Researcher: A phenylalanine on the target's first helix lies against three binder side chains. The target is an HD domain-containing protein from an unclassified Psychrobacter, possibly just one domain of it.

Target sequence: MQHIQQLFGQFDQVKDNLHEPHIIALALLYHDVIYEPTRSDNELKSAEYAVESLTGYLNAEQCQHIYALIMMTASHQVDKWSDETNEGEKYSDAAYLLDMDLSILGVSWSEYEHYAHAVRQEYAHVSDDDYRVGRMAVLKELLAHPTLYLTDYYYARLEKQARKNIEHEITLLHAS

Starting minibinder, 71 residues: MKKRKLNKEEKKIARLFKFIFDFLKDAFNDDDDEEADEPLKNKIVEVFYKKSGGGKYSYEDLAEIFDYAFQ

In silico complex, binder last:
């Protein structure tokens, strides 16, 4: 519940920068609709659920756009569209979606710590040692990218704090 | 059938439901469909129910919170 509330708070702030805000809102709504922490195909299942749910209300091109957006949340890369002419608008909107999804990383440390605790509780079935290894791998992979955020809007606002938060959590995980 | 008073968290959910519905209604209802509202409501409630993952809210609780948003 709090994750989707936070995402739509971000959406409300940036919706005027989006070319197809209705498509982005639907992608936000349906992403992670199918979510089991033990699965590796949650994004695929969520994308399939979205198309099944929206068929008959949206045309096939709109449904494929939403499908692609949801699939991109798995890799956190815009890997279908380029920033060239015809695809530049879809690229820009996708970059905003992915940045919204990672916006929680760049909040104050107090809010990040609450988020990190919630992630641990989501994985309560996982041992402390296995959680530490897996969480460390995810956090280190995020830091390995040249930038966390794809848009100028989110980079300017969140990049520095997000890197500080991630490094801080890594330090705490080493001490556990 | 008296509507119960929503707590602070439930009021936040209700405001979110109203925001999402009002925003998406224009995209879904561009041909002036008279009662396309109920399918959209049901989709929003069902998605939130699935996202809660066996949380504190039943489907019926979420539907009640949704209806509160439009009073």
């Amino acid at each position: 519940m709090q994750h989707i509330q936070q995402l739509f708070g971000q959406f409300d702030q940036v919706k005027d920068n989006l070319h197809e805000p209705h498509i982005i809102a639907l992608a936000l709504l349906y992403h992670d609709v199918i979510y089991e922490p033990t699965r590796s195909d949650n994004e695929l299942k969520s994308a399939e659920y979205a198309v099944e749910s929206l068929t008959g209300y949206l045309n096939a091109e709109q449904c494929q756009h939403i499908y692609a957006l949801i699939m991109m949340t798995a890799s956190h890369q815009v890997d279908k569209w380029s920033d060239e002419t015809n695809e530049g608008e879809k690229y820009s909107d996708a970059a905003y979606l992915l940045d919204m999804d990672l916006s929680i990383l760049g909040v104050s440390w107090s809010e990040y710590e609450h988020y990190a605790h919630a992630v641990r509780q989501e994985y309560a079935h996982v041992s402390d040692d296995d959680y530490r290894v897996g969480r460390m791998a995810v956090l280190k992979e995020l830091l390995a990218h040249p930038t966390l955020y794809l848009t100028d809007y989110y980079y300017a606002r969140l990049e520095k704090q997000a890197r500080k938060n991630i490094e801080h959590e890594i330090t705490l995980l080493h001490a556990s | 059938m008296k509507k119960r008073k929503l707590n602070k968290e439930e009021k936040k959910i209700a405001r979110l439901f109203k925001f999402i519905f009002d925003f998406l209604k224009d995209a879904f209802n561009d041909d002036d469909d008279e009662e396309a509202d109920e399918p959209l409501k049901n989709k929003i409630v069902e998605v939130f129910y699935k996202k809660s993952g066996g949380g504190k809210y039943s489907y019926e609780d979420l539907a009640e919170i949704f209806d509160y948003a439009f009073q």

What kind of evidence do we have?

Modeller: Every structure and outcome here is computed, and none is measured in a laboratory. Each design edits the current lead, initially the starting binder, and is compared with it. Edited residues are the binder's, and the residues they touch are the target's.

Researcher: Take L16→E + F19→M + E46→K. On binder helix 1, L16 touches I4, Q5 and F8, and F19 touches F8, F11 and D12. On helix 2, E46 hydrogen-bonds to Y49.

Modeller: This is predicted to be severely damaging. No reliable pose emerges. Placing a charge against greasy I4 and F8 may contribute.

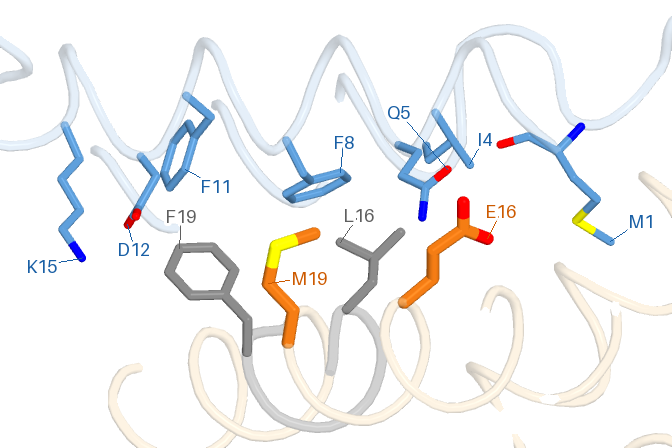
L16→E and F19→M near target I4, F8 and F11, with old side chains gray, new ones orange and target residues blue. The close-ups each come from a single predicted structure, whose polar contacts are dashed; the text goes by what most predictions agree on, which may be fewer bonds.

Researcher: What about F48→W + K51→M? On helix 2, F48 contacts M1, I4 and L29, while K51 touches I4 and hydrogen-bonds to the L29 and H31 backbone.

Modeller: The pair is predicted to impair binding greatly. Both retain I4, but tryptophan loses L29, perhaps through bulk, and methionine cannot donate those hydrogen bonds.

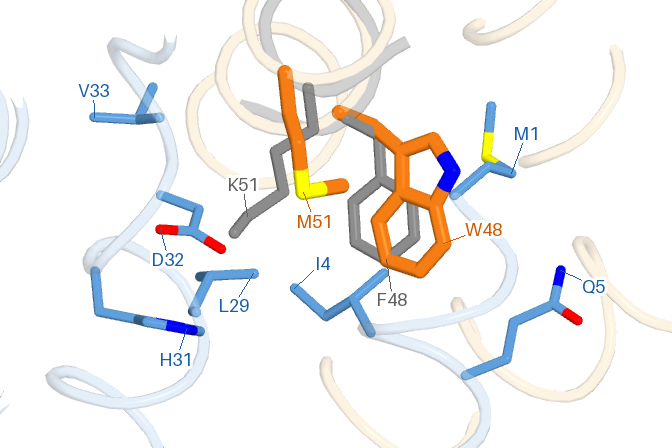
F48→W and K51→M near target I4, L29 and H31.

Researcher: And F19→I + K50→L? F19 covers F8, F11 and D12; K50, on helix 2, rests against V33 and Y49.

Modeller: Binding is predicted to diminish sharply. Leucine keeps both partners, whereas isoleucine has no stable contact, suggesting the lost ring matters more.

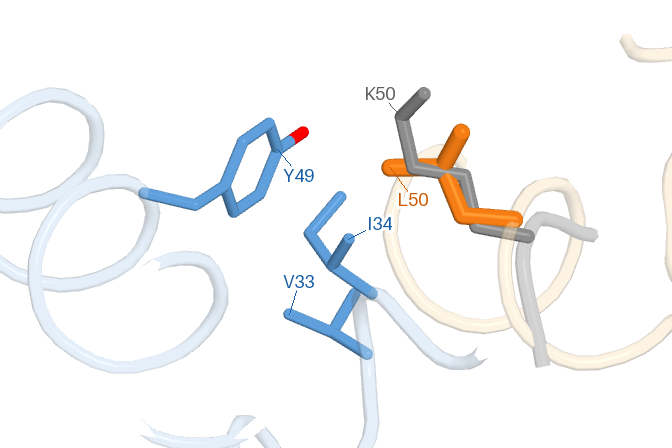
K50→L beside target V33 and Y49.

Researcher: Consider E9→T + F28→S + K43→Y. E9 grazes Q5, F28 lies on L54 and Y57, and K43 touches Y57 and bonds to the S53 backbone.

Modeller: These are predicted to be very damaging. Threonine meets Q5 and tyrosine bonds to Y30, but serine keeps only Y57. The binder shifts, pulling its F19 off target F8, possibly because this end is less well anchored.

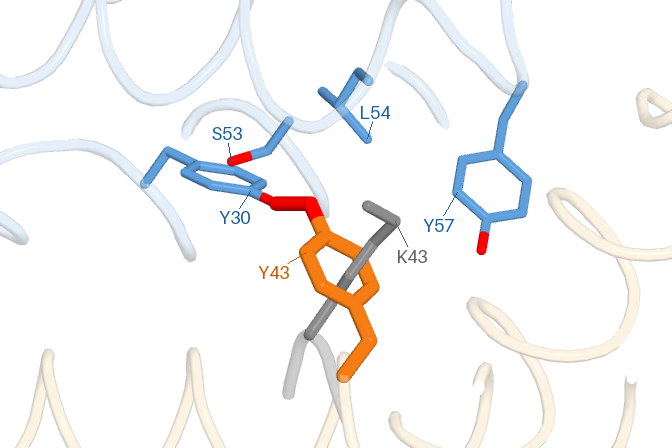
K43→Y among target Y30, S53 and Y57.

Researcher: How does E9→L + F19→N + F28→Y fare? The originals touch Q5, the F8 patch, and L54 with Y57, respectively.

Modeller: It is predicted to impair binding heavily. Leucine rests on Q5, tyrosine holds only Y57, and asparagine finds no lasting partner. A small polar group probably cannot cover the target's aromatic rings.

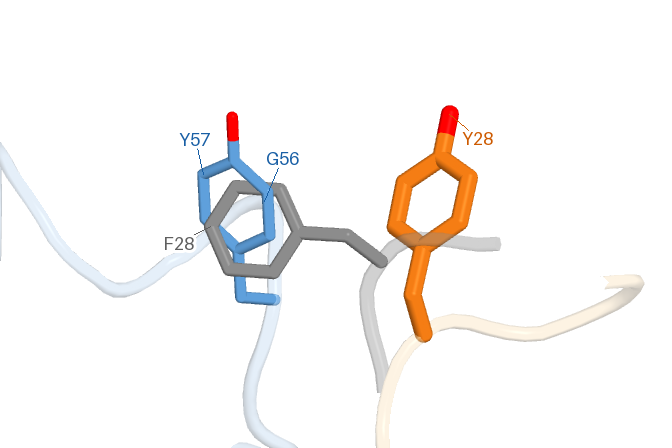
F28→Y near target G56 and Y57, with the old binder overlaid on the new pose.

Researcher: Suppose E46→Y + F48→T + K51→M. E46 bonds to Y49, F48 spans M1, I4 and L29, and K51 bonds to target backbone.

Modeller: Expect a large predicted impairment. Tyrosine leans on Y49 and methionine on I4, L29 and D32, without hydrogen bonds. Threonine reaches only M1, likely leaving a hydrophobic gap.

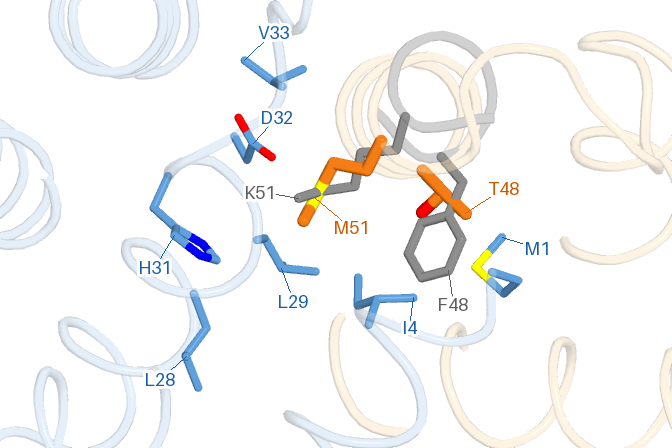
F48→T and K51→M near target M1, I4 and L29.

Researcher: What of E46→Y + L62→Y? E46 has its Y49 bond, and L62, on helix 3, just brushes M1.

Modeller: Together they are predicted to be highly damaging. There is no dependable pose, so contacts cannot say why.

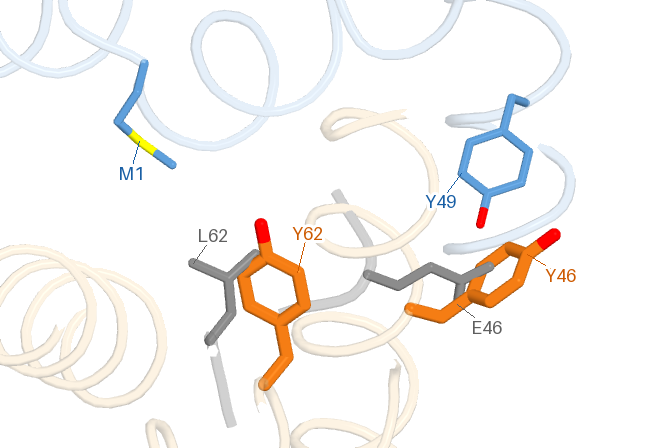
E46→Y and L62→Y with target Y49 and M1.

Researcher: Take I13→V + A27→F + F28→P, all on helix 1. I13 skims Q5, A27 touches H22, and F28 meets L54 and Y57.

Modeller: This is predicted to be tolerated, with no clear gain, so the lead stays. Valine and proline make no stable contacts, but the new ring reaches G56, Y57, L58 and N59, perhaps replacing the lost one.

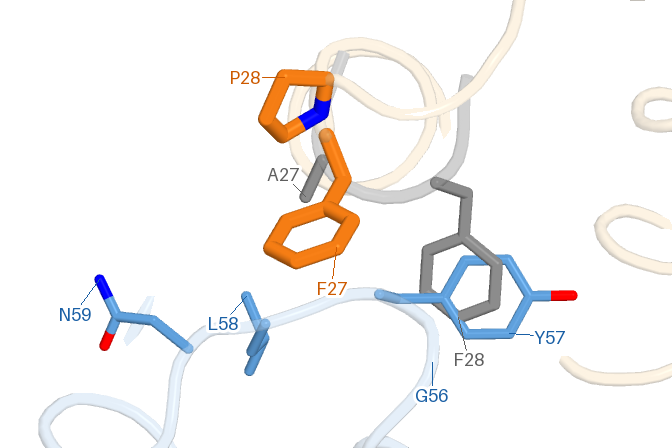
A27→F and F28→P near target Y57 and L58, with the old binder overlaid on the new pose.

Researcher: And F23→Y + L24→I? F23 sits among F11, P21, H22 and A25; L24 touches L26.

Modeller: They are predicted to diminish binding. Isoleucine keeps L26, while tyrosine trades H22 and A25 for K15, perhaps to accommodate its hydroxyl. Binder K51 also loses its L29 bond.

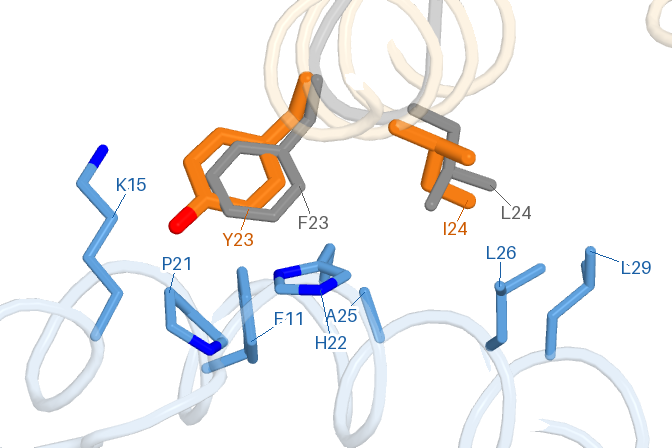
F23→Y and L24→I near target F11, K15 and L26.

Researcher: What happens with L24→F + F48→H + K50→R? These positions touch L26, the M1, I4 and L29 cluster, and V33 with Y49.

Modeller: Binding is predicted to diminish greatly. Phenylalanine adds A25 and arginine bonds to Y49, yet histidine retains only M1, probably being too polar for that cluster.

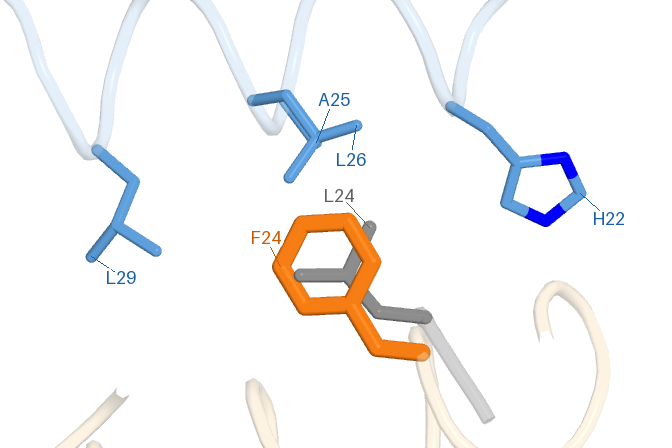
L24→F beside target A25 and L26.

Researcher: Consider E9→D + F23→M + E46→Q. E9 grazes Q5, F23 lies between F11 and H22, and E46 bonds to Y49.

Modeller: The set is predicted to be tolerated, leaving the lead unchanged. Aspartate loses Q5, methionine keeps only F11, and glutamine scarcely reaches Y49. The contacts don't explain why this costs so little.

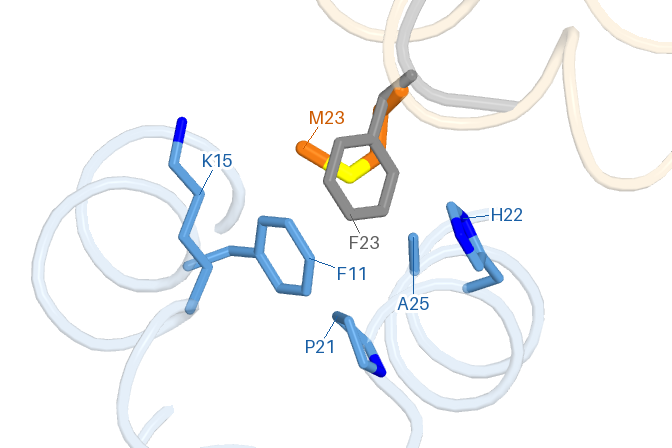
F23→M near target F11, P21 and H22.

Researcher: How about I20→M + F23→H + K51→R + L62→V? I20 touches F8, F23 the F11 patch, K51 the L29 and H31 backbone, and L62 barely M1.

Modeller: That is predicted to be strongly damaging. Methionine and arginine gain partners, but histidine holds only H22, valine holds nothing, and binder F19 leaves F8 as the pose moves. That displacement may outweigh the added contacts.

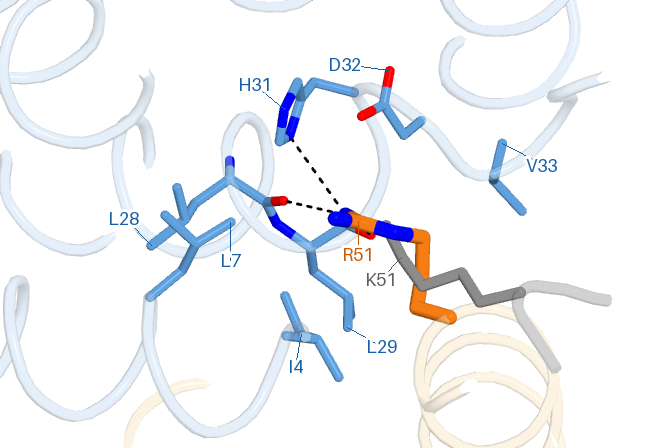
K51→R near target L28, L29 and H31.

Researcher: Take K12→E + I13→L + L24→F + F48→D. The first two skim Q5, L24 touches L26, and F48 covers M1, I4 and L29.

Modeller: These are predicted to impair binding severely, with no credible pose. Aspartate in a hydrophobic cluster is a plausible cause.

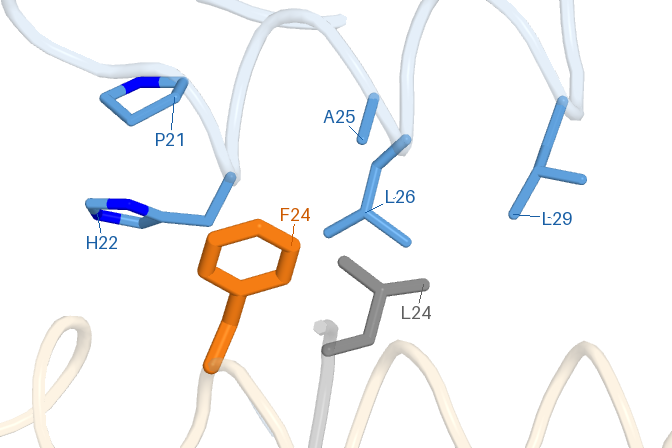
L24→F near target H22, A25 and L26.

Researcher: And L24→H + K50→R, where the originals rest on L26 and on V33 with Y49?

Modeller: The pair is predicted to be very damaging. The pose is uncertain; a polar ring may suit L26 poorly.

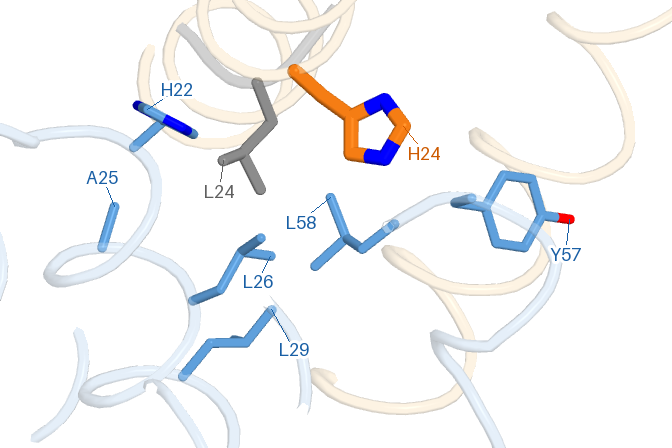
L24→H near target A25 and L26.

Researcher: What about K50→L + K51→Y + G53→R? K50 touches V33 and Y49, K51 touches I4 and target backbone, and loop residue G53 has no regular partner.

Modeller: This is predicted to improve binding and becomes the current lead. Leucine keeps its partners. Tyrosine lies against I4, L29, D32 and V33, bonding to the backbone of the last three. Arginine forms a salt bridge with D32, bonds to the D32 and V33 backbone, and touches Y35. Gripping this target loop probably helps, though no edit is isolated.

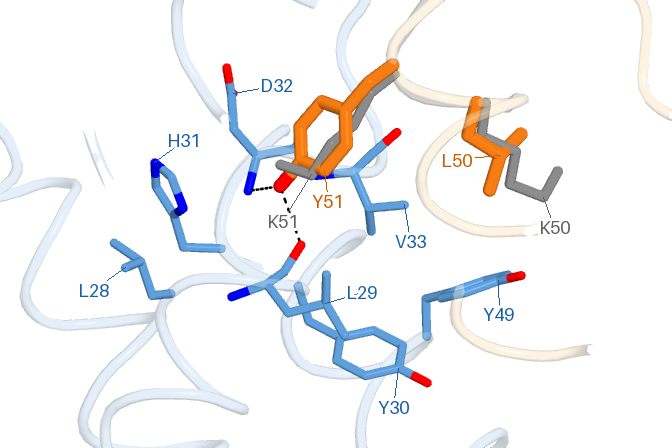
K50→L and K51→Y near target L29, D32, V33 and Y49.

Researcher: On that lead, consider F19→Y + A27→F + D33→S + P39→A. F19 covers F8, F11 and D12, A27 touches H22, binder D33 has no stable contact, and P39 meets Y57.

Modeller: These are predicted to boost binding, and all carry forward. Tyrosine keeps the ring's contacts and adds hydrogen bonds to D12 and K15. Phenylalanine spreads over H22, I23, L26 and L58. Serine stays free and alanine keeps Y57, so the rings are the likeliest contributors.

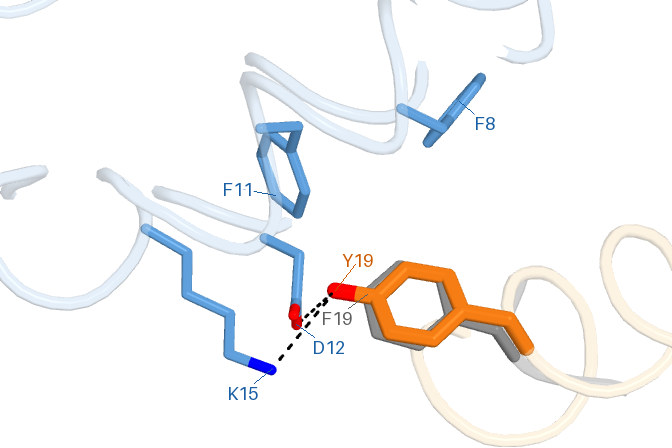
F19→Y among target F8, F11, D12 and K15.

Researcher: And D30→P + S52→D? Both are in binder loops; D30 has no stable contact and S52 grazes M1.

Modeller: The pair is predicted to be advantageous and joins the current lead. Neither gains a partner, though binder Y51's bond to the V33 backbone reappears. The loops may be steadier, but the contacts leave the cause open.

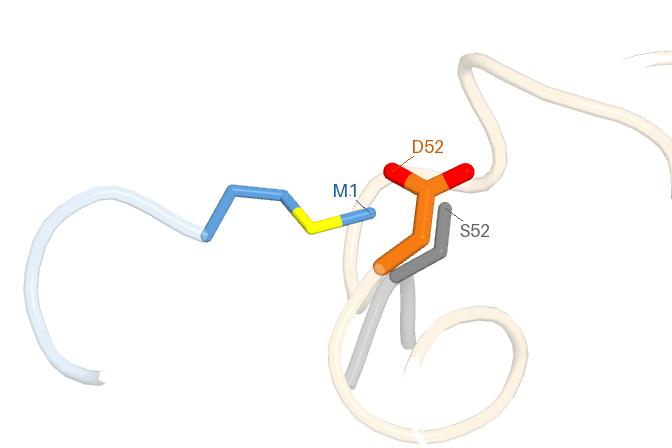
S52→D near target M1.

Researcher: What of F23→L + L24→F + F48→M? F23 touches F11, P21, H22 and A25, L24 now touches H22 and L26, and F48 spans M1, I4 and L29.

Modeller: They are predicted to impair binding. Phenylalanine adds A25, but leucine keeps just F11 plus a backbone bond to H22, and methionine loses L29. Binder Y19 also loses F11 and K15, suggesting a looser fit.

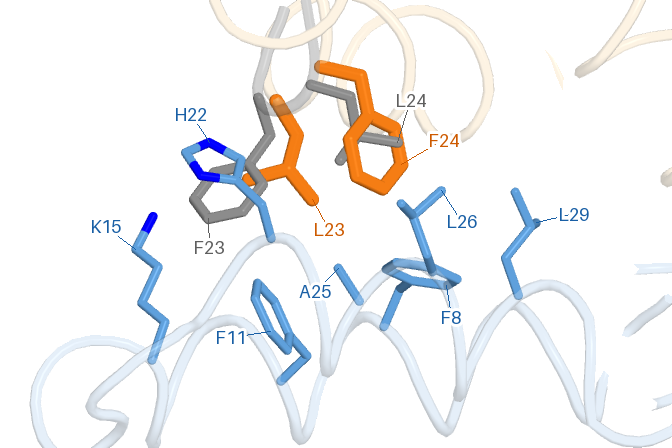
F23→L and L24→F near target F11, H22 and L26.

Researcher: Which design is best overall?

Modeller: The one carrying F19→Y + A27→F + D30→P + D33→S + P39→A + K50→L + K51→Y + S52→D + G53→R. It is predicted to improve binding greatly over the start, with a confidently modelled interface.

Its sequence: MKKRKLNKEEKKIARLFKYIFDFLKDFFNPDDSEEADEALKNKIVEVFYLYDRGGKYSYEDLAEIFDYAFQ

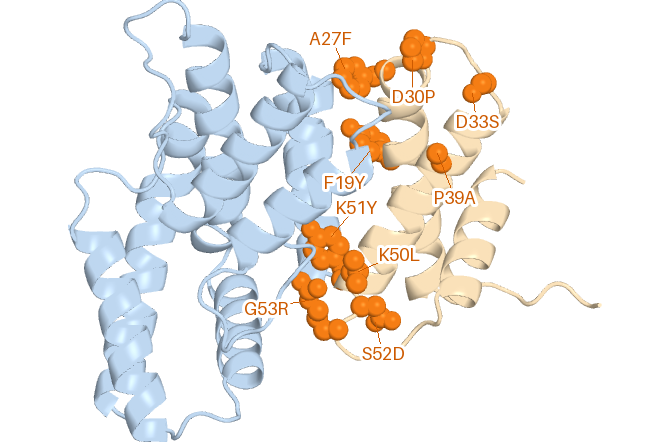
The final complex, with the target pale blue, the binder pale orange and side chains changed from the start as orange spheres.

Researcher: So what does this target want?

Modeller: On binder helix 1, the predictions favor an aromatic at 19 over target F8 and F11, with a hydroxyl for D12 and K15. They favor hydrophobic L16, I20 and L24 alongside, and rings at 27 and 28 toward target L26, Y57 and L58. Phenylalanine suits 23, although methionine is tolerated in one combination.

Along helix 2 and the following loop, they favor V47 and F48 against target L29, K43 and E46 bonding to target S53 and Y49, and Y51 and R53 gripping target D32 and V33. They disfavor losing the ring at 19, replacing F48, or putting polar groups against hydrophobic patches. Since every design combines edits, each single-position preference remains an inference.